# Exploring a minibinder for a Limnobacter DUF305 protein

The target is a DUF305 domain-containing protein from Limnobacter.

Target sequence: MMTYGSLFTKKMPLLFSIALSAFSLSVSAQDIQRIPEITQTEAISGASNFAQAMDNSMNIMNAGMSQAPMNGDPDHDFASMMIPHHQGAVNMAKAELLFGKNPVLRRLAQEIIVTQNSEISVMQSELGVASAETPPHNTSTHKE

Starting binder: SIEEQQKENREKIARIFELFLDMVDDGEIKTVPELKAHLQVVAMIIELIKGGDPVLIEVLSKLKKVLADPKITKEEIVKSVKEFIKILRQ

The two are predicted to dock like this:
Amino acid sequence: MMTYGSLFTKKMPLLFSIALSAFSLSVSAQDIQRIPEITQTEAISGASNFAQAMDNSMNIMNAGMSQAPMNGDPDHDFASMMIPHHQGAVNMAKAELLFGKNPVLRRLAQEIIVTQNSEISVMQSELGVASAETPPHNTSTHKE
Amino acid sequence: SIEEQQKENREKIARIFELFLDMVDDGEIKTVPELKAHLQVVAMIIELIKGGDPVLIEVLSKLKKVLADPKITKEEIVKSVKEFIKILRQ
């Protein structure tokens, strides 16, 4: 039987607190940057050159991927991770169109945007469809 | 300056429209839905960089009418894009 003793409690909470603190710190950092649509706008509109646009796009992508919700279902977790990844690729392709000169790469960038925006839409829809197919566990309102 | 940045942005958009026309000419995009999907990319980029530039605002407004027209033909799309390039470089 674990005693109420503070030393053992401190060790166990400390170990779990370190893991929870690391998780909490990660969640807190991602909460600050969890408005991807506004941030996606700033990736390009706030950049004065290609290097800035690429750096901004990478930072937003990494934040979105770090904040991606994970529940252990491979289908859910794939879509949740790949949406911010694709958004980053789309922003990088927009930077190529605005700053690049190579006609082959610029045509590729145009196609990347068209294709990956469509893929984002599919993944968002499938995440919504999966949620709709399991509503009984959820007393959800707009506040969730 | 704001005027210099606006001129640069207009030229960047004109070059993206030219890329679109090259893709149509080369047969990389062929159907009206494909043309509209690629022009939607240009509309998104204009939204991001137009700020208060009245020339970009005008081109965007006209482009949105092209995208919204269910009866528009490929030839009419190409003609409109050539007009947009002229407006951007006026």
């Amino acid at each position: 039987m674990m005693t109420y003793g503070s030393l053992f409690t401190k060790k166990m909470p400390l170990l779990f607190s370190i893991a929870l603190s690391a998780f909490s710190l990660s969640v807190s950092a991602q909460d600050i940057q969890r408005i991807p649509e506004i941030t996606q706008t700033e990736a390009i509109s706030g950049a004065s050159n290609f290097a800035q646009a690429m750096d901004n796009s990478m930072n937003i992508m990494n934040a979105g991927m770090s904040q991606a919700p994970m529940n252990g279902d491979p289908d859910h977790d794939f879509a949740s991770m790949m949406i911010p990844h694709h958004q980053g690729a789309v922003n990088m392709a927009k930077a190529e169109l605005l700053f690049g000169k190579n006609p082959v790469l610029r045509r590729l960038a145009q196609e990347i945007i068209v294709t990956q925006n469509s893929e984002i839409s599919v993944m968002q829809s499938e995440l919504g469809v999966a949620s709709a197919e399991t509503p009984p566990h959820n007393t959800s309102t707009h506040k969730e | 300056s704001i005027e210099e940045q606006q001129k640069e942005n207009r030229e960047k958009i004109a070059r993206i429209f030219e890329l679109f026309l090259d893709m149509v000419d080369d047969g990389e995009i062929k159907t009206v839905p494909e043309l509209k999907a690629h022009l939607q990319v240009v509309a998104m980029i204009i939204e991001l960089i137009k700020g208060g530039d009245p020339v970009l605002i005008e081109v965007l407004s006209k482009l949105k009418k092209v995208l919204a027209d269910p009866k528009i033909t490929k030839e009419e799309i190409v003609k409109s894009v050539k007009e947009f390039i002229k407006i951007l470089r006026q």

All structures and binding effects described here are computed predictions, not laboratory measurements.

## Design 1: M23E/L48I

Problem: Binder M23, in helix 1, rests against target R107, Q110 and E111, while L48, in helix 2, meets target T41, I44 and K94. What does M23E/L48I do?

Solution: It ranks far lower, and the starting binder remains the parent sequence. No reliable binding pose emerges. A negative charge near target E111 may be unfavorable, but the two changes cannot be separated.

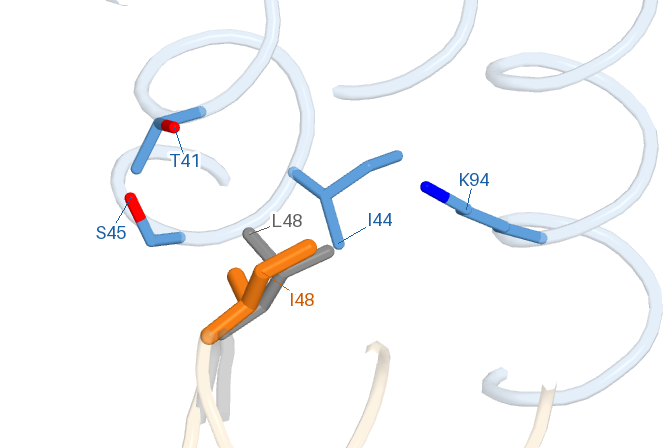
L48I overlaid on the parent pose, with the old side chain gray, the new one orange, and target T41, I44, S45 and K94 blue. Dashes in these pictures mark polar contacts in a single prediction; the text follows the consensus of the predictions, so the two can differ.

## Design 2: L19M/D22E

Problem: In binder helix 1, L19 lies against target R106 and R107, and D22 grazes R107. How does L19M/D22E fare?

Solution: The pair is expected to reduce affinity and is dropped. The binder's placement becomes uncertain, leaving no contacts to explain the loss.

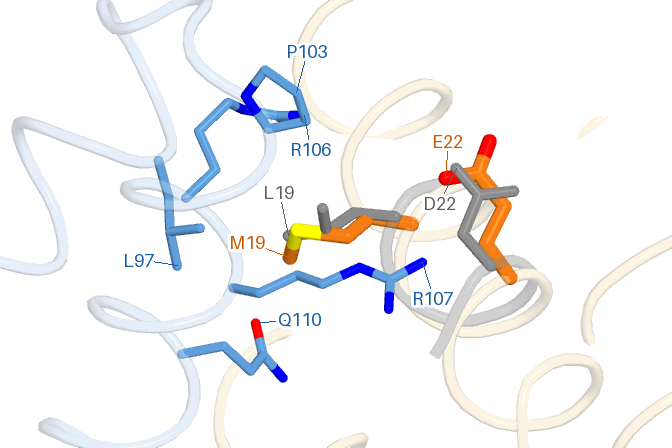
L19M/D22E near target P103, R106, R107 and Q110.

## Design 3: M44E

Problem: Binder M44, in helix 2, only brushes target N117. What follows from M44E?

Solution: The predicted gain is large, and this design becomes the parent sequence. E44 forms a salt bridge with target K94 and a hydrogen bond with N117. A carboxylate probably suits these polar neighbors better than methionine does.

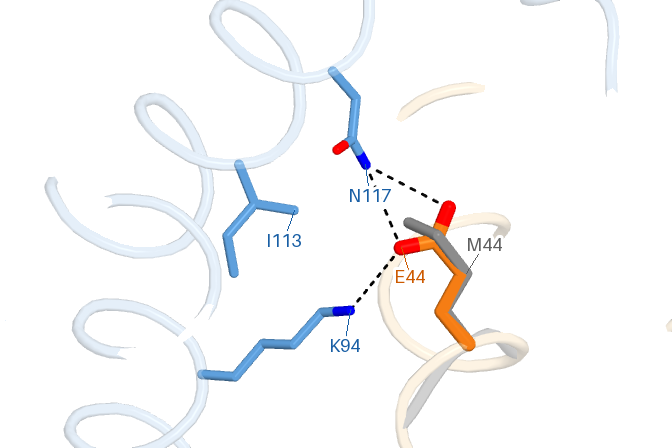
M44E with the two binders superimposed, beside target K94, I113 and N117.

## Design 4: R15Y/I29R

Problem: Binder R15, in helix 1, hydrogen-bonds to the backbone of target G100, close to the similarly charged R106. The binder's loop residue I29 skims target E111. Does R15Y/I29R help or hurt?

Solution: It ranks far lower and is set aside. No dependable pose is found. Losing arginine's backbone hydrogen bond could matter, though I29R may also contribute.

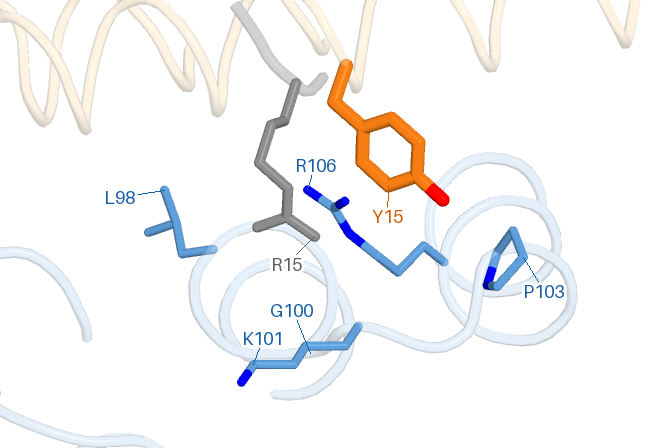
R15Y near target G100, K101 and R106.

## Design 5: M23A/D26E

Problem: In binder helix 1, M23 covers target R107, Q110 and E111, and D26 forms a salt bridge with R107. What is the effect of M23A/D26E?

Solution: A large predicted loss leaves the parent sequence in place. A23 scarcely reaches target R107, and E26 holds no lasting contact. Binder R15 and H38 also lose hydrogen bonds to target G100 and Q110, respectively, suggesting that the pair loosens the wider interface.

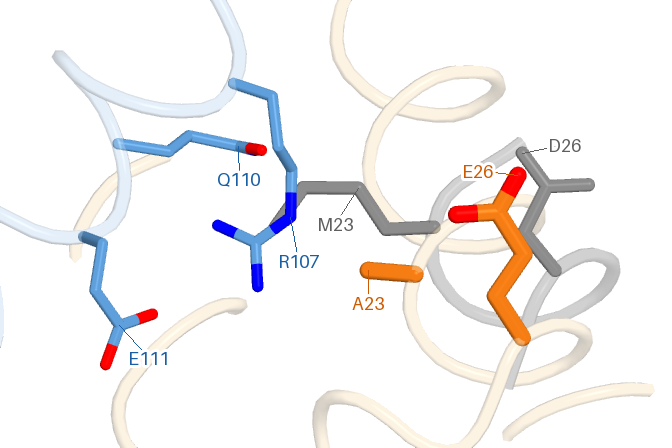
M23A/D26E facing target R107, Q110 and E111.

## Design 6: A37T

Problem: Binder A37, in helix 2, makes glancing contact with target V114. How does A37T compare?

Solution: Predicted affinity is essentially unchanged, and A37 stays. Threonine settles against target V114, but the extra contact apparently adds little.

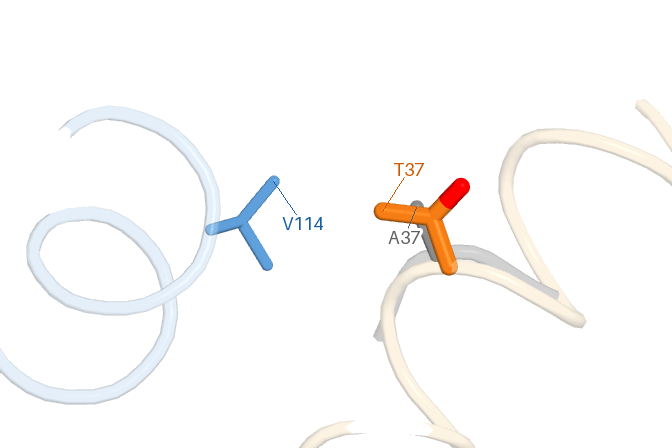
A37T next to target V114.

## Design 7: K12L/L19Y

Problem: In binder helix 1, K12 leans on target L98, and L19 on target R106 and R107. Where does K12L/L19Y rank?

Solution: It ranks far lower and is discarded. The complex has no convincing arrangement. Tyrosine may be too bulky for leucine's place, although its effect is not isolated.

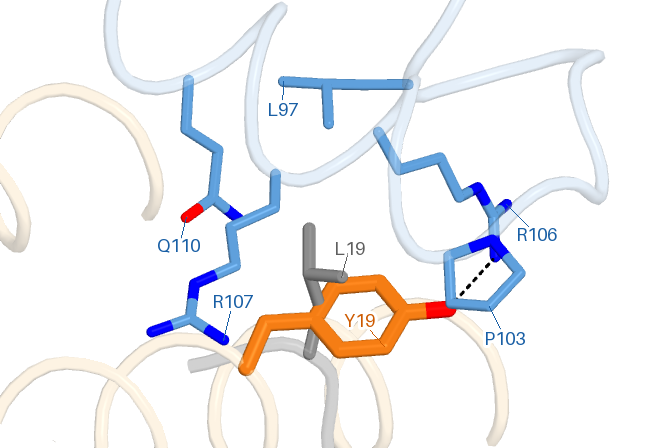
L19Y among target L97, P103, R106, R107 and Q110.

## Design 8: H38Q

Problem: Binder H38, in helix 2, hydrogen-bonds to target Q110 and E111 and nestles against both and V114. What happens with H38Q?

Solution: The change is expected to reduce affinity sharply, so H38 stays. Q38 keeps the hydrogen bonds but loses close packing with target E111 and V114. Its long, flexible side chain may fit poorly, though the contacts alone do not establish the cause.

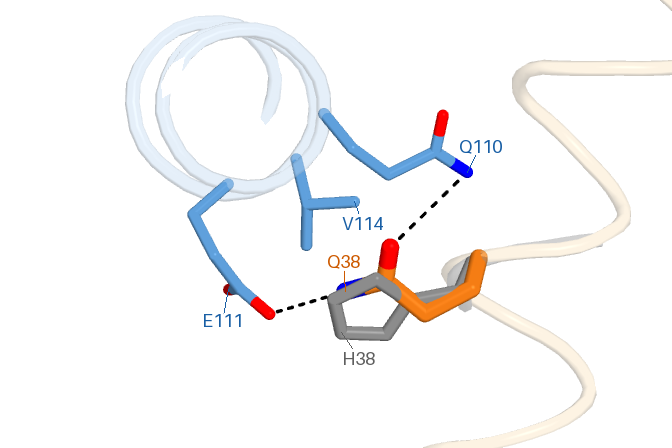
H38Q beside target Q110, E111 and V114.

## Design 9: I16G/E44Q

Problem: Binder I16, in helix 1, contacts target L97, while E44 engages target K94 and N117. What does I16G/E44Q bring?

Solution: The result is a predicted loss, and neither change is kept. Q44 hydrogen-bonds to target K94 without a salt bridge, and G16 merely grazes target R106. Binder I45 loses target L97 and binder R15 loses target G100, although binder K12 gains a hydrogen bond to the backbone of target L98. Reduced packing, lost charge pairing and glycine's weak helix preference could all contribute.

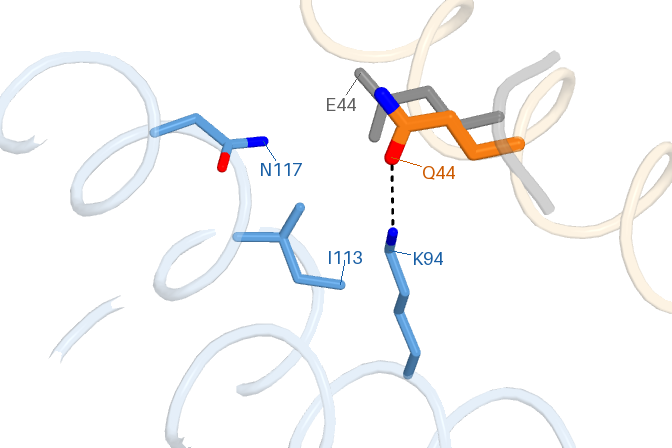
E44Q near target K94, I113 and N117.

## Design 10: E44W

Problem: Binder E44 links target K94 and N117 through polar contacts. How does the aromatic change E44W perform?

Solution: It ranks lower, so E44 is retained. W44 lies against target I113 and N117, and binder L48 regains contact with target K94. This packing seems not to repay the lost salt bridge and hydrogen bond.

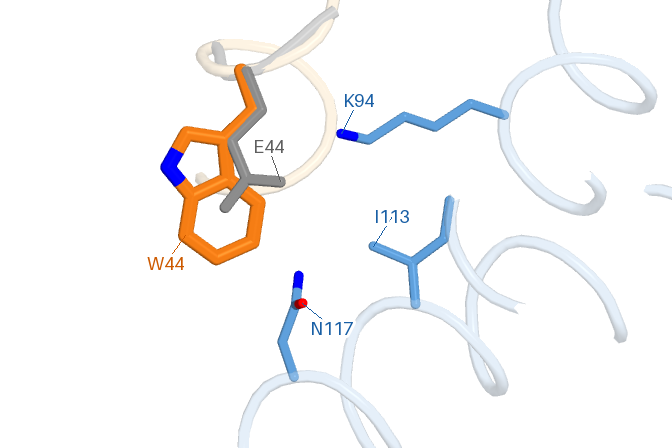
E44W alongside target K94, I113 and N117.

## Design 11: K12A/L48D

Problem: In the parent sequence, binder K12 touches target L98 and binder L48 touches target I44. What comes of K12A/L48D?

Solution: The pair is expected to enhance affinity and joins M44E in the parent sequence. D48 keeps the contact with target I44 and adds a salt bridge to K94, while A12 hardly reaches target L98. The new bridge is a plausible cause, but neither change is tested alone.

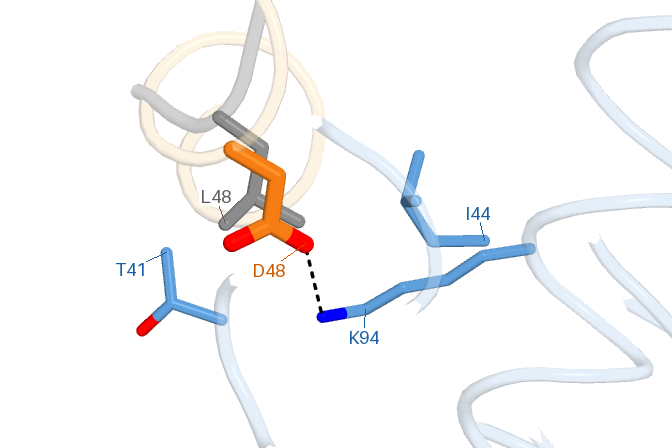
L48D beside target T41, I44 and K94.

## Design 12: R15K/D48L

Problem: Binder R15 bonds to the backbone of target G100, and D48 meets target I44 and pairs with K94. How does R15K/D48L compare?

Solution: The predicted loss is large, and the parent sequence stands. K15 lacks the backbone bond and sits near the target's positive K101. L48 touches target T41 and I44 but cannot form a salt bridge. Either missing polar interaction may be responsible.

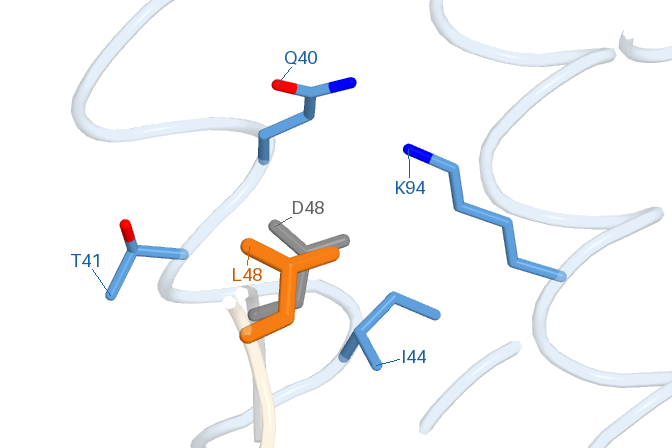
D48L near target Q40, T41, I44 and K94.

## Design 13: H38N/E83N

Problem: Binder H38 contacts target Q110, E111 and V114, whereas E83, in helix 4, has no persistent target partner. What does H38N/E83N do?

Solution: It ranks about level and is not adopted. N38 preserves only the hydrogen bonds with target Q110, which may suffice for this compact side chain. N83 likewise finds no regular partner.

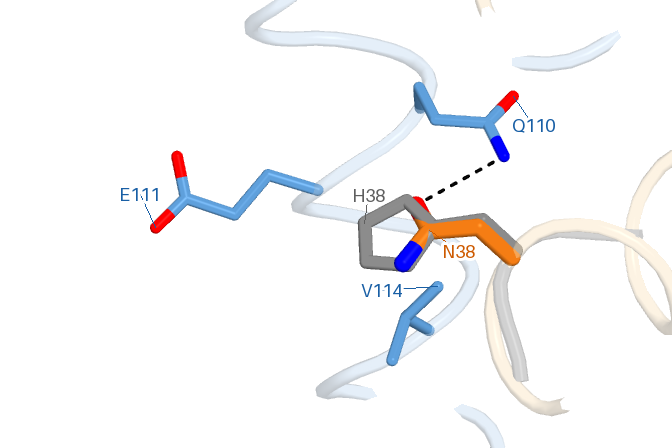
H38N facing target Q110, E111 and V114.

## Design 14: H38N

Problem: Binder H38 again starts against target Q110, E111 and V114. What does H38N do alone?

Solution: Predicted affinity holds steady, and the parent sequence keeps H38. N38 again bonds to target Q110, so E83N appears neutral. Since asparagine also gives up packing with target E111 and V114, that loss alone cannot explain H38Q. Side-chain length may matter more.

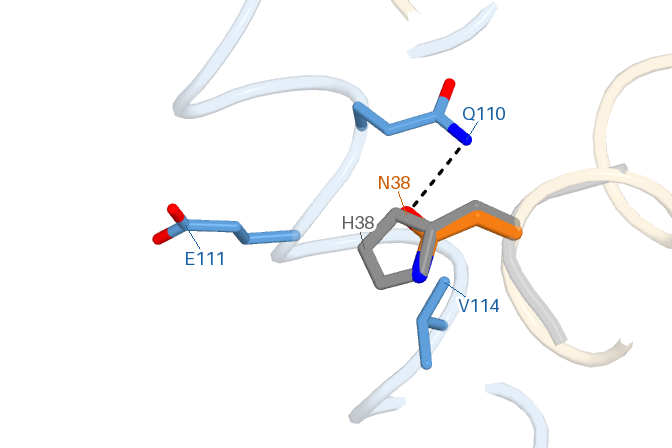
H38N with target Q110, E111 and V114.

## Design 15: V41L

Problem: Binder V41, in helix 2, sits against target Q110, I113 and V114. What is the effect of adding a carbon with V41L?

Solution: The design ranks far lower, so V41 stays. L41 retains target Q110 and I113 but loses V114. Binder H38 also loses its backbone hydrogen bond with target Q110 and its packing with E111. The longer side chain probably disturbs a snug fit.

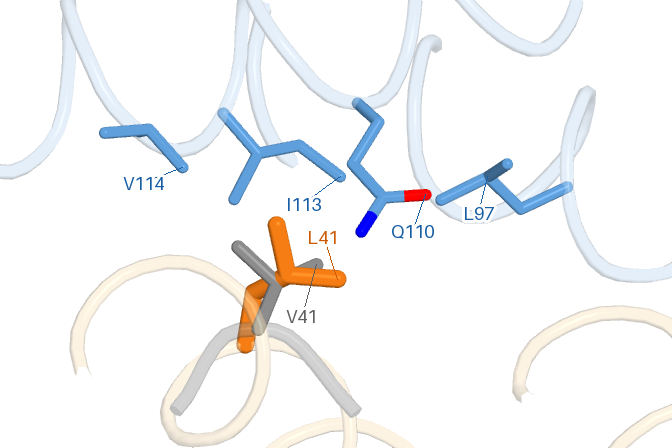
V41L among target L97, Q110, I113 and V114.

## Design 16: I45R

Problem: Binder I45, in helix 2, rests on target K94, L97 and L98. How does I45R fare?

Solution: It is expected to reduce affinity greatly and is not kept. No trustworthy pose results. Arginine likely suits neither the target's two leucines nor its positive K94.

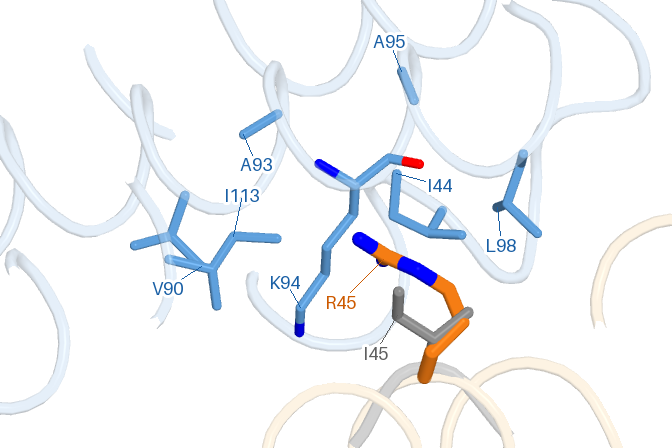
I45R overlaid on the parent pose, near target I44, K94, L98 and I113.

## Design 17: V41K

Problem: Binder V41 is bordered by target Q110, I113 and V114. What happens with V41K?

Solution: A large predicted loss leaves the parent sequence unchanged. The binder cannot be placed reliably. As with leucine, extra length may be the trouble, here compounded by a charge beside nonpolar residues.

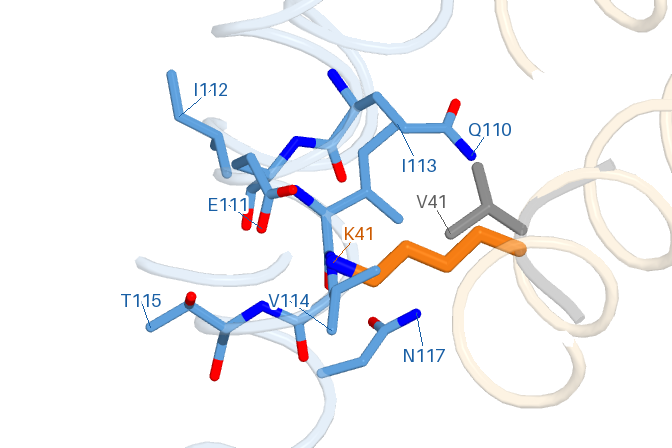
V41K overlaid on the parent pose, near target Q110, I113, V114 and N117.

## What this target wants from a binder

The best design is design 11, carrying K12A/M44E/L48D. It ranks far higher than the start, and its interface is predicted with confidence.

Final binder: SIEEQQKENREAIARIFELFLDMVDDGEIKTVPELKAHLQVVAEIIEDIKGGDPVLIEVLSKLKKVLADPKITKEEIVKSVKEFIKILRQ

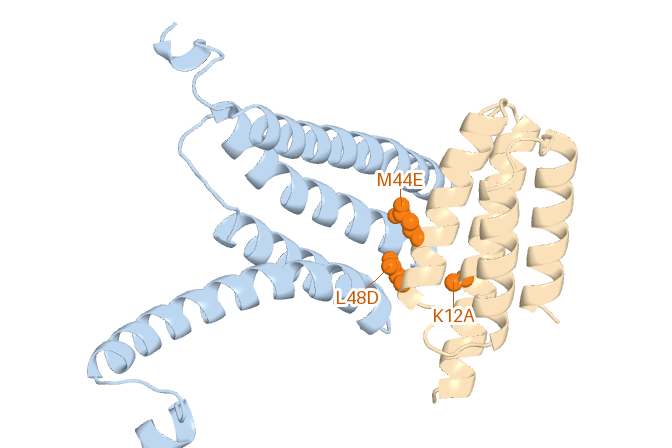
The final complex, with the target pale blue, the binder pale orange and the K12A/M44E/L48D side chains as orange spheres.

The predictions favor acidic binder residues around target K94. E44, which also bonds to target N117, has the clearest support, while the evidence for D48 comes from paired changes. Nearby, they favor a compact valine at binder position 41 and a nonpolar isoleucine at 45. Binder I16 and I49 complete the cover over target L97 and L98. Binder position 38 accepts histidine or asparagine for hydrogen bonding to target Q110.

The preferred binder also keeps R15 bonded to the backbone of target G100, nonpolar L19 and M23 against target R107, and acidic D26 and E28 paired with that same arginine, although none is tested alone. The predictions argue against leucine or lysine at binder position 41, arginine at 45, glutamine at 38, and trading the charge at 44 for aromatic bulk.